Designing a nanobody against a plasmid stabilization system protein

The target, a plasmid stabilization system protein from Candidatus Gottesmanbacteria (possibly one domain of it): MFRIVLRNNAKKFLQKLSRDQYLRFSTALHKLSVDPTGGDVKKLRGDLPGAYRLRVGKWRVLFIRKDDERCIDIITIEKRGDIY

The starting nanobody: DVQLVESGGGLVNPGGSLRLSCAASGRTFSVSPFGWFRQAPGKEREFVVAIDFVDNTHDAVSLEGRFTISRDNAKNTVYLQINSLRPEDTAVYYCASQRPFSVGPLDREENYPYWGQGTLVTVSS

Residues are numbered sequentially along each chain, without an antibody numbering scheme. Every structure and every effect on binding described here is computed, not measured.

The site combines a helical surface of the target, including Lys11, Leu14, Gln15, Tyr22, Ser26, Leu29 and His30, with the strand residues Arg3, Ile4 and Leu6. The nanobody approaches with all three binding loops. CDR1 lies by the target's N-terminus, CDR2 reaches Leu6 and the stretch from Lys11 to Ser26, and CDR3 spans the surface from Arg19 to Ser33 while also touching Met1 and Ile4. Each step makes one or two replacements in the nanobody and is compared with the baseline, the best design up to that point.

Step 1. Phe101 to Ser, in CDR3, is predicted to bind much more weakly. In the baseline, the phenylalanine rests against the target's Met1, Ile4, Leu29, His30 and Ser33, and its backbone hydrogen-bonds to Ser26. The serine variant has no reliable bound structure. A small polar side chain probably leaves this largely nonpolar patch uncovered.

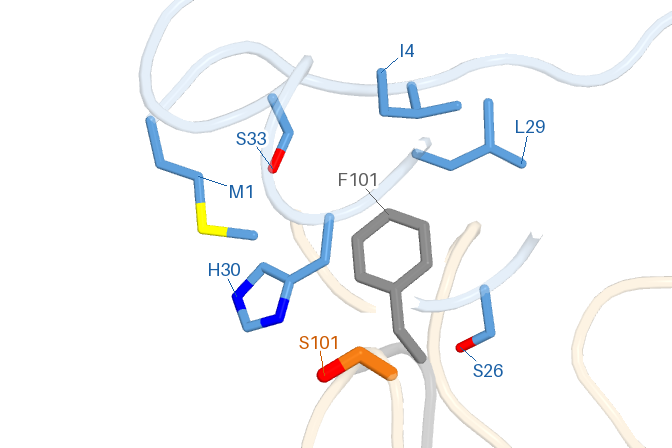
Phe101 to Ser laid onto the earlier pose, with the old side chain gray, the new one orange, and target residues including Ile4, Leu29 and His30 blue. Dashes in these pictures mark polar contacts in a single prediction; some don't hold up in repeat predictions, and the text doesn't count them.

Step 2. Asp55 to Asn, in CDR2, is predicted to be very harmful. The aspartate lies against the target's Lys11 and forms a salt bridge with it, whereas the variant cannot be placed on the target with confidence. Asparagine has nearly the same size and shape but is neutral, which suggests that the negative charge matters.

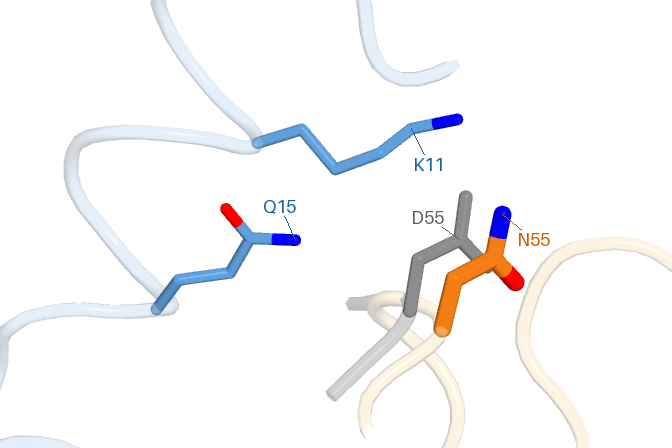
Asp55 to Asn, shown with the target's Lys11 and Gln15.

Step 3. Val31 to Leu in CDR1 and Phe53 to Asn in CDR2 together give much weaker predicted binding. Val31 ordinarily touches the target's Ile4, and Phe53 sits against Leu6, Tyr22 and Ser26. No dependable pose emerges for the pair. Leucine could crowd the strand, or asparagine could be a poor substitute for a nonpolar ring, and this step cannot separate the two.

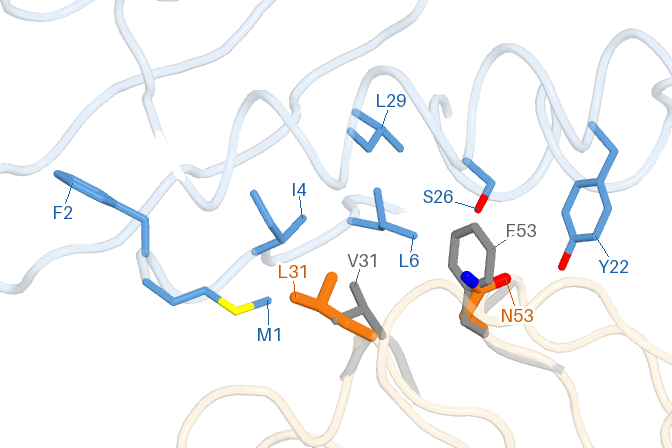
Val31 to Leu and Phe53 to Asn laid onto the earlier pose, near the target's Ile4, Leu6, Tyr22 and Ser26.

Step 4. Phe101 to Tyr and Gly104 to Leu, both in CDR3, are predicted to be very harmful as a pair, and the binding mode becomes uncertain. Tyrosine adds a hydroxyl to the ring that covers the target's Ile4, Leu29 and His30. Leucine puts a bulky side chain where glycine only grazes the target's Arg19. On this evidence, either could be responsible.

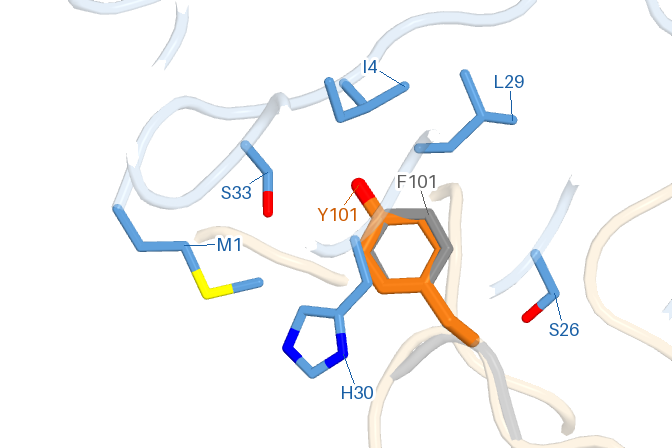
Phe101 to Tyr laid onto the earlier pose, with the target's Ile4, Ser26, Leu29 and His30.

Step 5. With Val31 to Phe alone, the nanobody is predicted to bind far more weakly. Valine fits against the target's Ile4, but the phenylalanine variant yields no trustworthy complex. Both side chains are hydrophobic, so size or shape is the likely problem. There may be little spare room beside the strand.

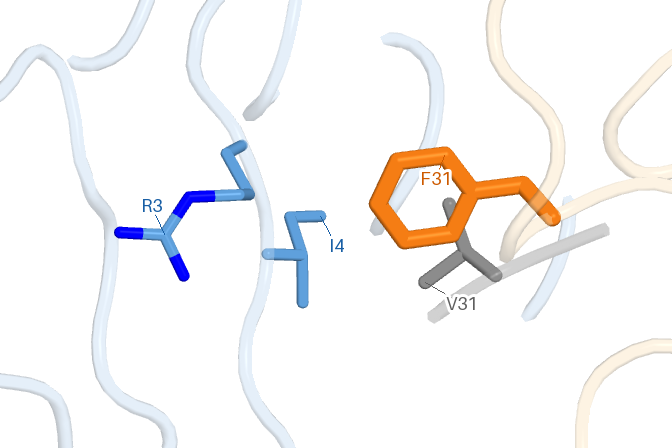
Val31 to Phe, beside the target's Arg3 and Ile4.

Step 6. Phe101 to Tyr, now by itself, is predicted to be harmless but no improvement, so the baseline stands. Tyrosine keeps the backbone hydrogen bond to the target's Ser26 and the packing against Leu29 and His30, though it gives up Met1, Ile4 and Ser33. An aromatic ring over the helix appears to be enough. The loss in step 4 therefore points to Leu104, alone or in combination with the tyrosine.

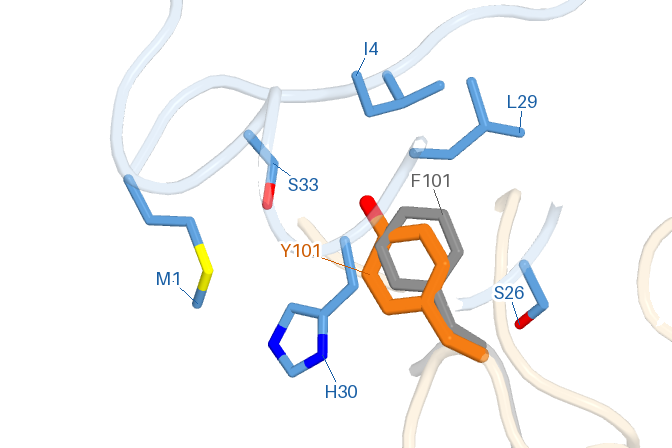
Phe101 to Tyr, among the target's Met1, Ile4, Ser26, Leu29, His30 and Ser33.

Step 7. Val54 to His in CDR2, with Phe101 to Gln, sharply weakens predicted binding. Val54 nestles among the target's Leu14, Gln15 and Tyr22, and its backbone hydrogen-bonds to Gln15. Both replacements bring polar groups to nonpolar contacts, and the variant finds no convincing position. Losing the ring at 101 may suffice, as step 1 suggests, so little can be concluded about histidine.

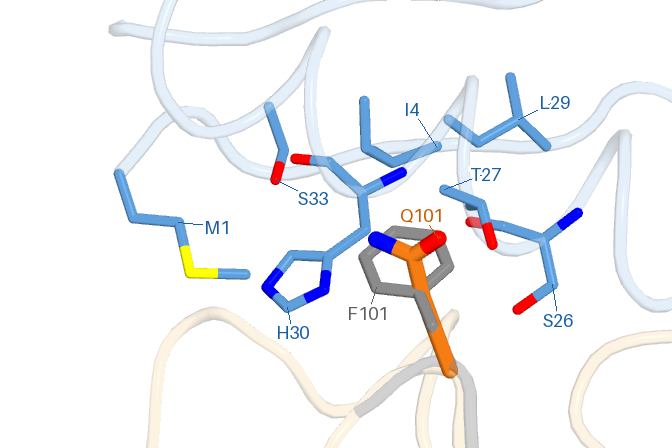
Phe101 to Gln laid onto the earlier pose, near the target's Ile4, Leu29 and His30.

Step 8. Phe53 to Trp is predicted to bind more tightly, and this variant becomes the baseline. Tryptophan retains the contacts with the target's Leu6, Tyr22 and Ser26, extends to Leu14 and Leu29, and adds a hydrogen bond to Tyr22. The larger indole seems to fill a hydrophobic hollow that phenylalanine only partly occupies, and unlike a phenyl ring it carries a hydrogen-bond donor. Elsewhere, the nanobody's Phe101 loses contact with the target's Ser33.

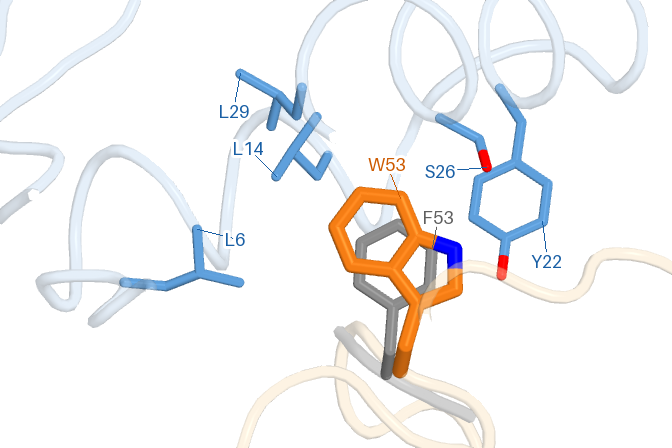
Phe53 to Trp, surrounded by the target's Leu6, Leu14, Tyr22, Ser26 and Leu29.

Step 9. Val54 to Ile together with Asp55 to Ser is predicted to be strongly harmful, leaving no well-defined complex. Isoleucine is a modest enlargement of the side chain next to the target's Leu14, Gln15 and Tyr22. Serine cannot form the salt bridge with Lys11. Given step 2, the missing charge is a plausible cause, but the effect of isoleucine remains unknown.

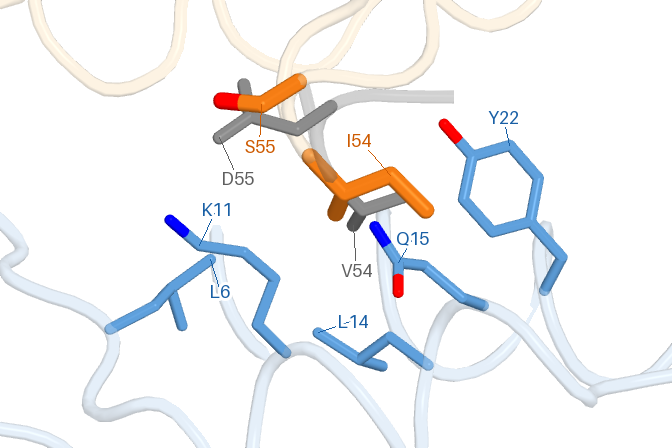
Val54 to Ile and Asp55 to Ser, with the target's Lys11, Leu14, Gln15 and Tyr22.

Step 10. For Asp55 to Leu, the prediction is much weaker binding. Leucine might in principle lie along the hydrocarbon part of the target's Lys11, but it cannot pair with the charged tip as aspartate does, and no credible pose results. Neither a neutral polar residue nor a hydrophobic one has been able to stand in for the acid.

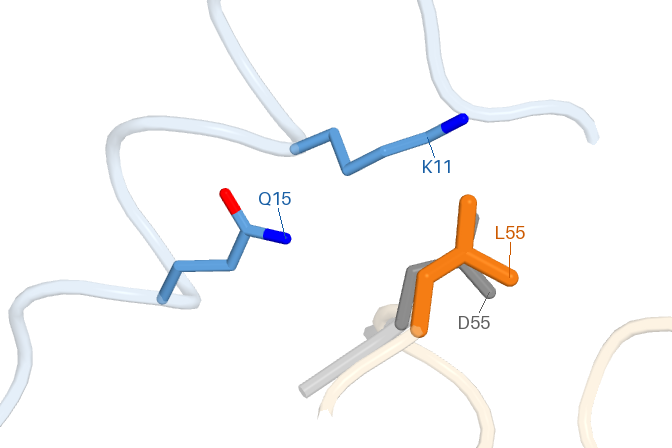
Asp55 to Leu, next to the target's Lys11 and Gln15.

Step 11. Ser30 to Ala in CDR1, combined with Asp55 to Asn, is predicted to bind far more weakly. Ser30 hydrogen-bonds to the backbone of the target's Ile4, and alanine has no hydroxyl to offer. Asparagine again removes the charge facing Lys11. The variant's placement is unresolved, and because Asn55 was damaging alone on the earlier baseline, we cannot judge the serine's contribution.

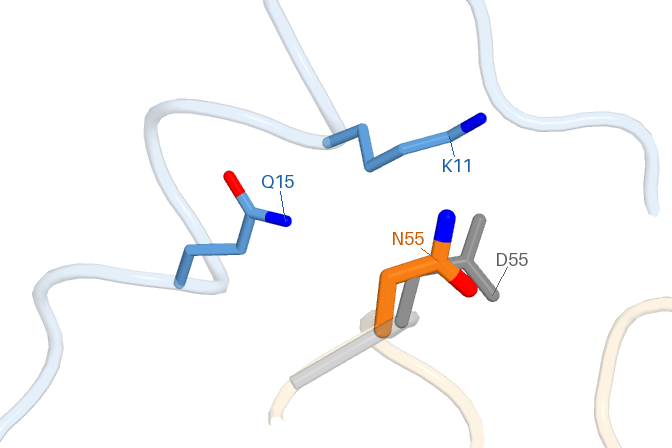
Asp55 to Asn, with the target's Lys11 and Gln15 drawn alongside.

Step 12. Ser32 to Thr and Phe34 to Met, both in CDR1, are predicted to be helpful, and both enter the baseline. Neither position makes a lasting contact with the target, before or after. The new contact is elsewhere, with the nanobody's Trp53 now reaching the target's Phe25. The pair may adjust how the loops sit and so seat the indole better, but that is an inference, and neither replacement can be credited alone.

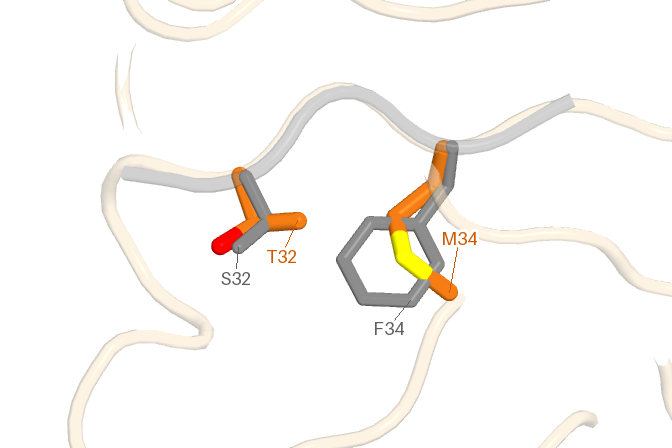
Ser32 to Thr and Phe34 to Met, with no target residue near enough to be drawn.

Step 13. Val54 to Tyr, with Ser102 to Val in CDR3, produces a large drop in predicted binding. Tyrosine is much bigger than the valine lodged among the target's Leu14, Gln15 and Tyr22. Ser102 only brushes Tyr22, and a branched side chain there could crowd it or alter the loop. Without a reliable structure for the variant, both explanations stay open.

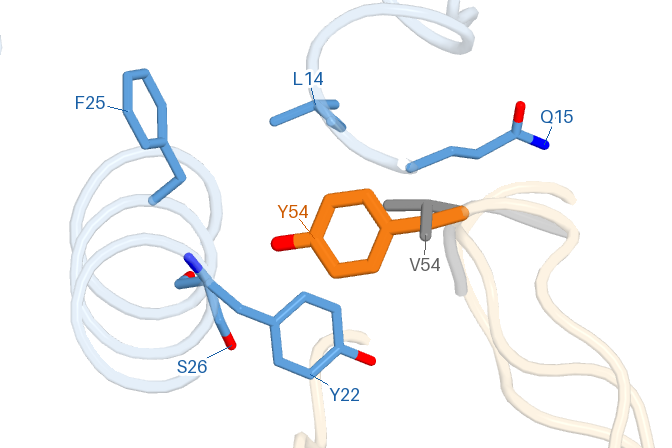
Val54 to Tyr laid onto the earlier pose, near the target's Leu14, Gln15 and Tyr22.

Step 14. With Pro105 to Arg and Glu110 to Ser, both in CDR3, the nanobody is predicted to bind more tightly, and the pair is carried forward. Neither the old nor the new residues touch the target consistently, so contacts do not explain the gain. Removing proline frees the backbone, and both changes make the loop more positive, but whether either effect matters is unknown.

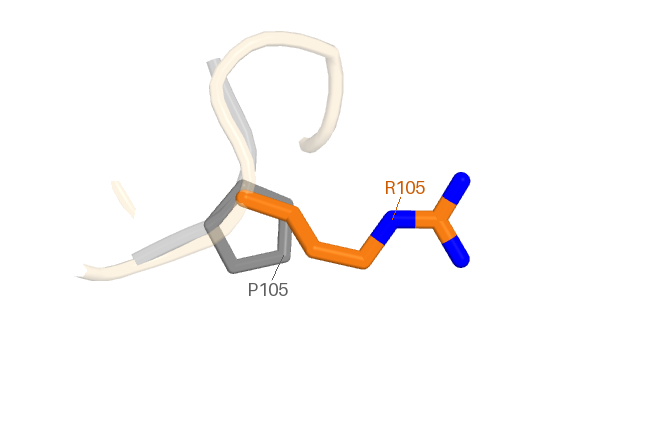
Pro105 to Arg, with no target residue within drawing distance.

Step 15. Arg27 to Thr in CDR1, along with Asp55 to Glu, is predicted to be very harmful. Arg27 hydrogen-bonds to the backbone of the target's Glu69 and Arg70, despite lying near the like-charged Arg3, whereas threonine makes no stable contact. Glutamate preserves the salt bridge with Lys11. Even so, CDR2 sits differently: Asp52 loses its hydrogen bond to the target's Tyr22, and Trp53 no longer packs against Leu14 or Tyr22. New contacts from Val54 to the target's Leu6 and from Phe101 to Ser33 do not compensate. The lost arginine, the longer acid or both may be responsible, so keeping the salt bridge is not sufficient.

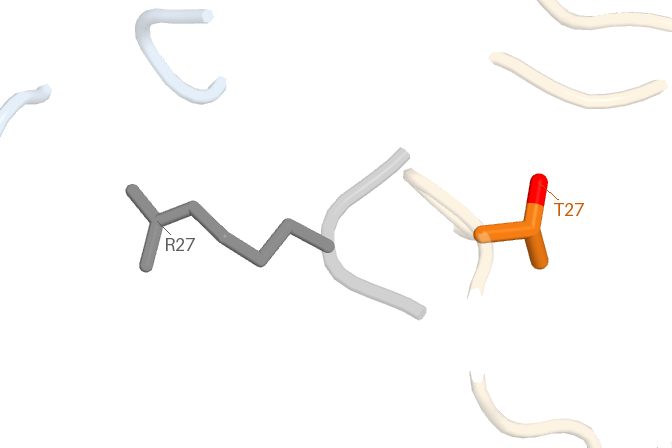
Arg27 to Thr, with the old binder laid onto the new pose and no target residue close enough to be drawn.

Step 16. Arg27 to Asp and Asp55 to Gly together are predicted to bind much more weakly. An acid might seem a natural partner for the target's Arg3, but Asp27 scarcely reaches it and lacks the arginine's hydrogen bonds to Glu69 and Arg70. Gly55 gives up Lys11 and only skims Gln15. Elsewhere, Asp52 loses its bond to the target's Tyr22, Trp53 loses Phe25, and Phe101 leaves Ile4 while gaining contact with Ser26. With polar interactions removed in two places, the cost cannot be assigned to one.

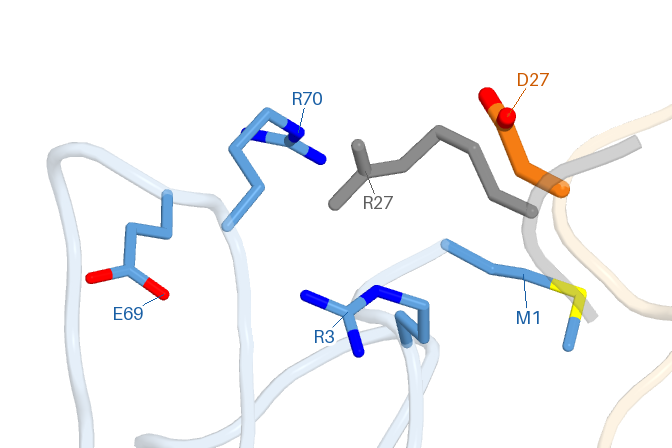
Arg27 to Asp, with the target's Met1, Arg3, Glu69 and Arg70.

Step 17. Asp55 to Glu, this time with Phe101 to Ala, is predicted to be severely harmful, and the docking is uncertain. Glutamate keeps a negative charge available for the target's Lys11, but alanine removes the ring covering Ile4, Leu29 and His30. The result agrees with a need for an aromatic residue at 101, while glutamate still has no separate test.

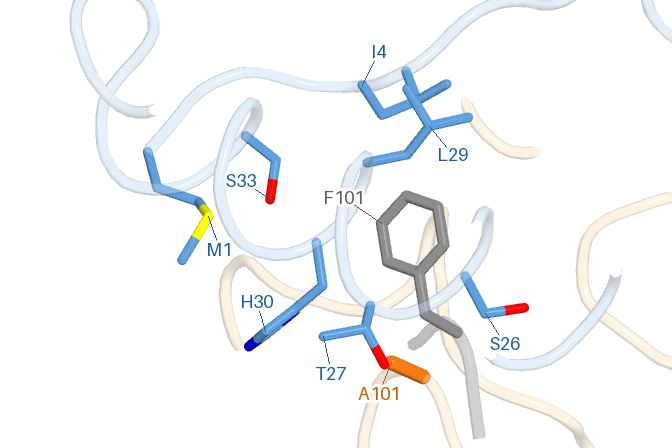
Phe101 to Ala, facing the target's Ile4, Ser26, Leu29 and His30.

Step 18. Trp53 to Ile with Asp55 to Lys gives far weaker predicted binding and no settled pose. Isoleucine is hydrophobic, but it is probably too small to span the target's Leu6, Leu14, Phe25 and Leu29, and its side chain cannot hydrogen-bond to Tyr22. Lysine places a positive charge opposite the target's Lys11. Either change could account for the loss.

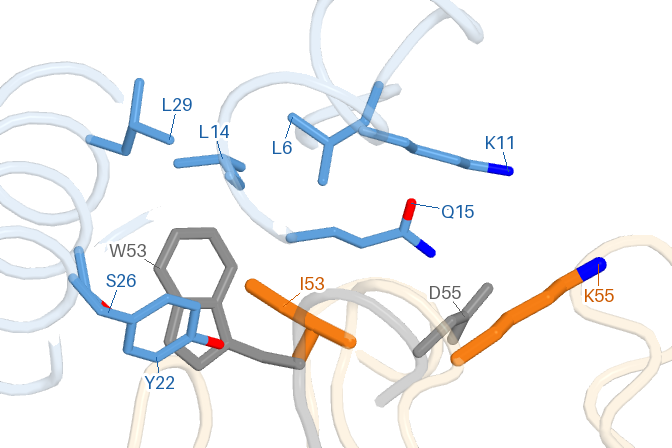
Trp53 to Ile and Asp55 to Lys, with the target's Leu6, Lys11, Leu14, Tyr22 and Leu29.

Step 19. Asn56 to Arg in CDR2 and Gly104 to Ser are predicted to leave binding about the same, and neither is kept. Like asparagine, arginine lies against the target's Gln15 and hydrogen-bonds to its backbone. It also reaches Tyr22, without evident benefit. Position 104 has no persistent target contact as either glycine or serine. An extra contact does not necessarily make a better design.

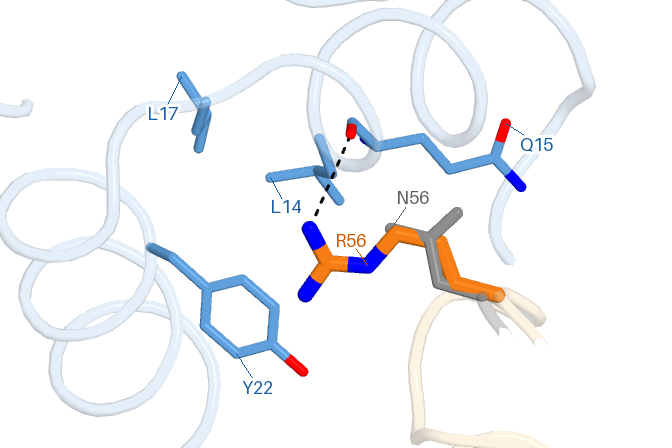
Asn56 to Arg, near the target's Leu14, Gln15, Leu17 and Tyr22.

The best design overall is the baseline from step 14. It carries Ser32 to Thr, Phe34 to Met, Phe53 to Trp, Pro105 to Arg and Glu110 to Ser. It is predicted to bind much more tightly than the starting nanobody, and its interface is modelled with confidence.

Its sequence: DVQLVESGGGLVNPGGSLRLSCAASGRTFSVTPMGWFRQAPGKEREFVVAIDWVDNTHDAVSLEGRFTISRDNAKNTVYLQINSLRPEDTAVYYCASQRPFSVGRLDRESNYPYWGQGTLVTVSS

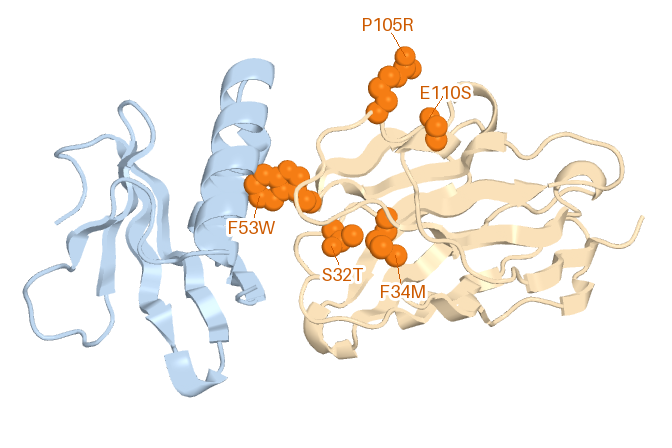
The whole final complex, with the target pale blue, the binder pale orange, and side chains that differ from the start as orange spheres.

What does this target want from a binder? The predictions favor two aromatic anchors. At nanobody position 53, tryptophan is preferred to phenylalanine, reaching the target's Leu6, Leu14, Phe25 and Leu29 and hydrogen-bonding to Tyr22. At 101, phenylalanine or tyrosine covers the target's Leu29 and His30. The predictions also favor aspartate at 55, opposite the target's Lys11, and a compact valine at 31, against Ile4 and Leu6.

Around these, the favored design keeps Val54 against the target's Leu14, Gln15 and Tyr22, and hydrogen bonds from Arg27 and Ser30 to the target's backbone. These residues were changed only in pairs, so their individual importance is less certain. Asp52 and Val103, which meet the target's Tyr22, were never varied. Thr32 with Met34, and Arg105 with Ser110, are favored as pairs although they make no steady contact.

The predictions argue against a small or nonaromatic residue at 101, a bulky ring at 31, and loss of the negative charge at 55. With less certainty, they also discourage shrinking 53, enlarging 54, shortening 27 or placing leucine at 104.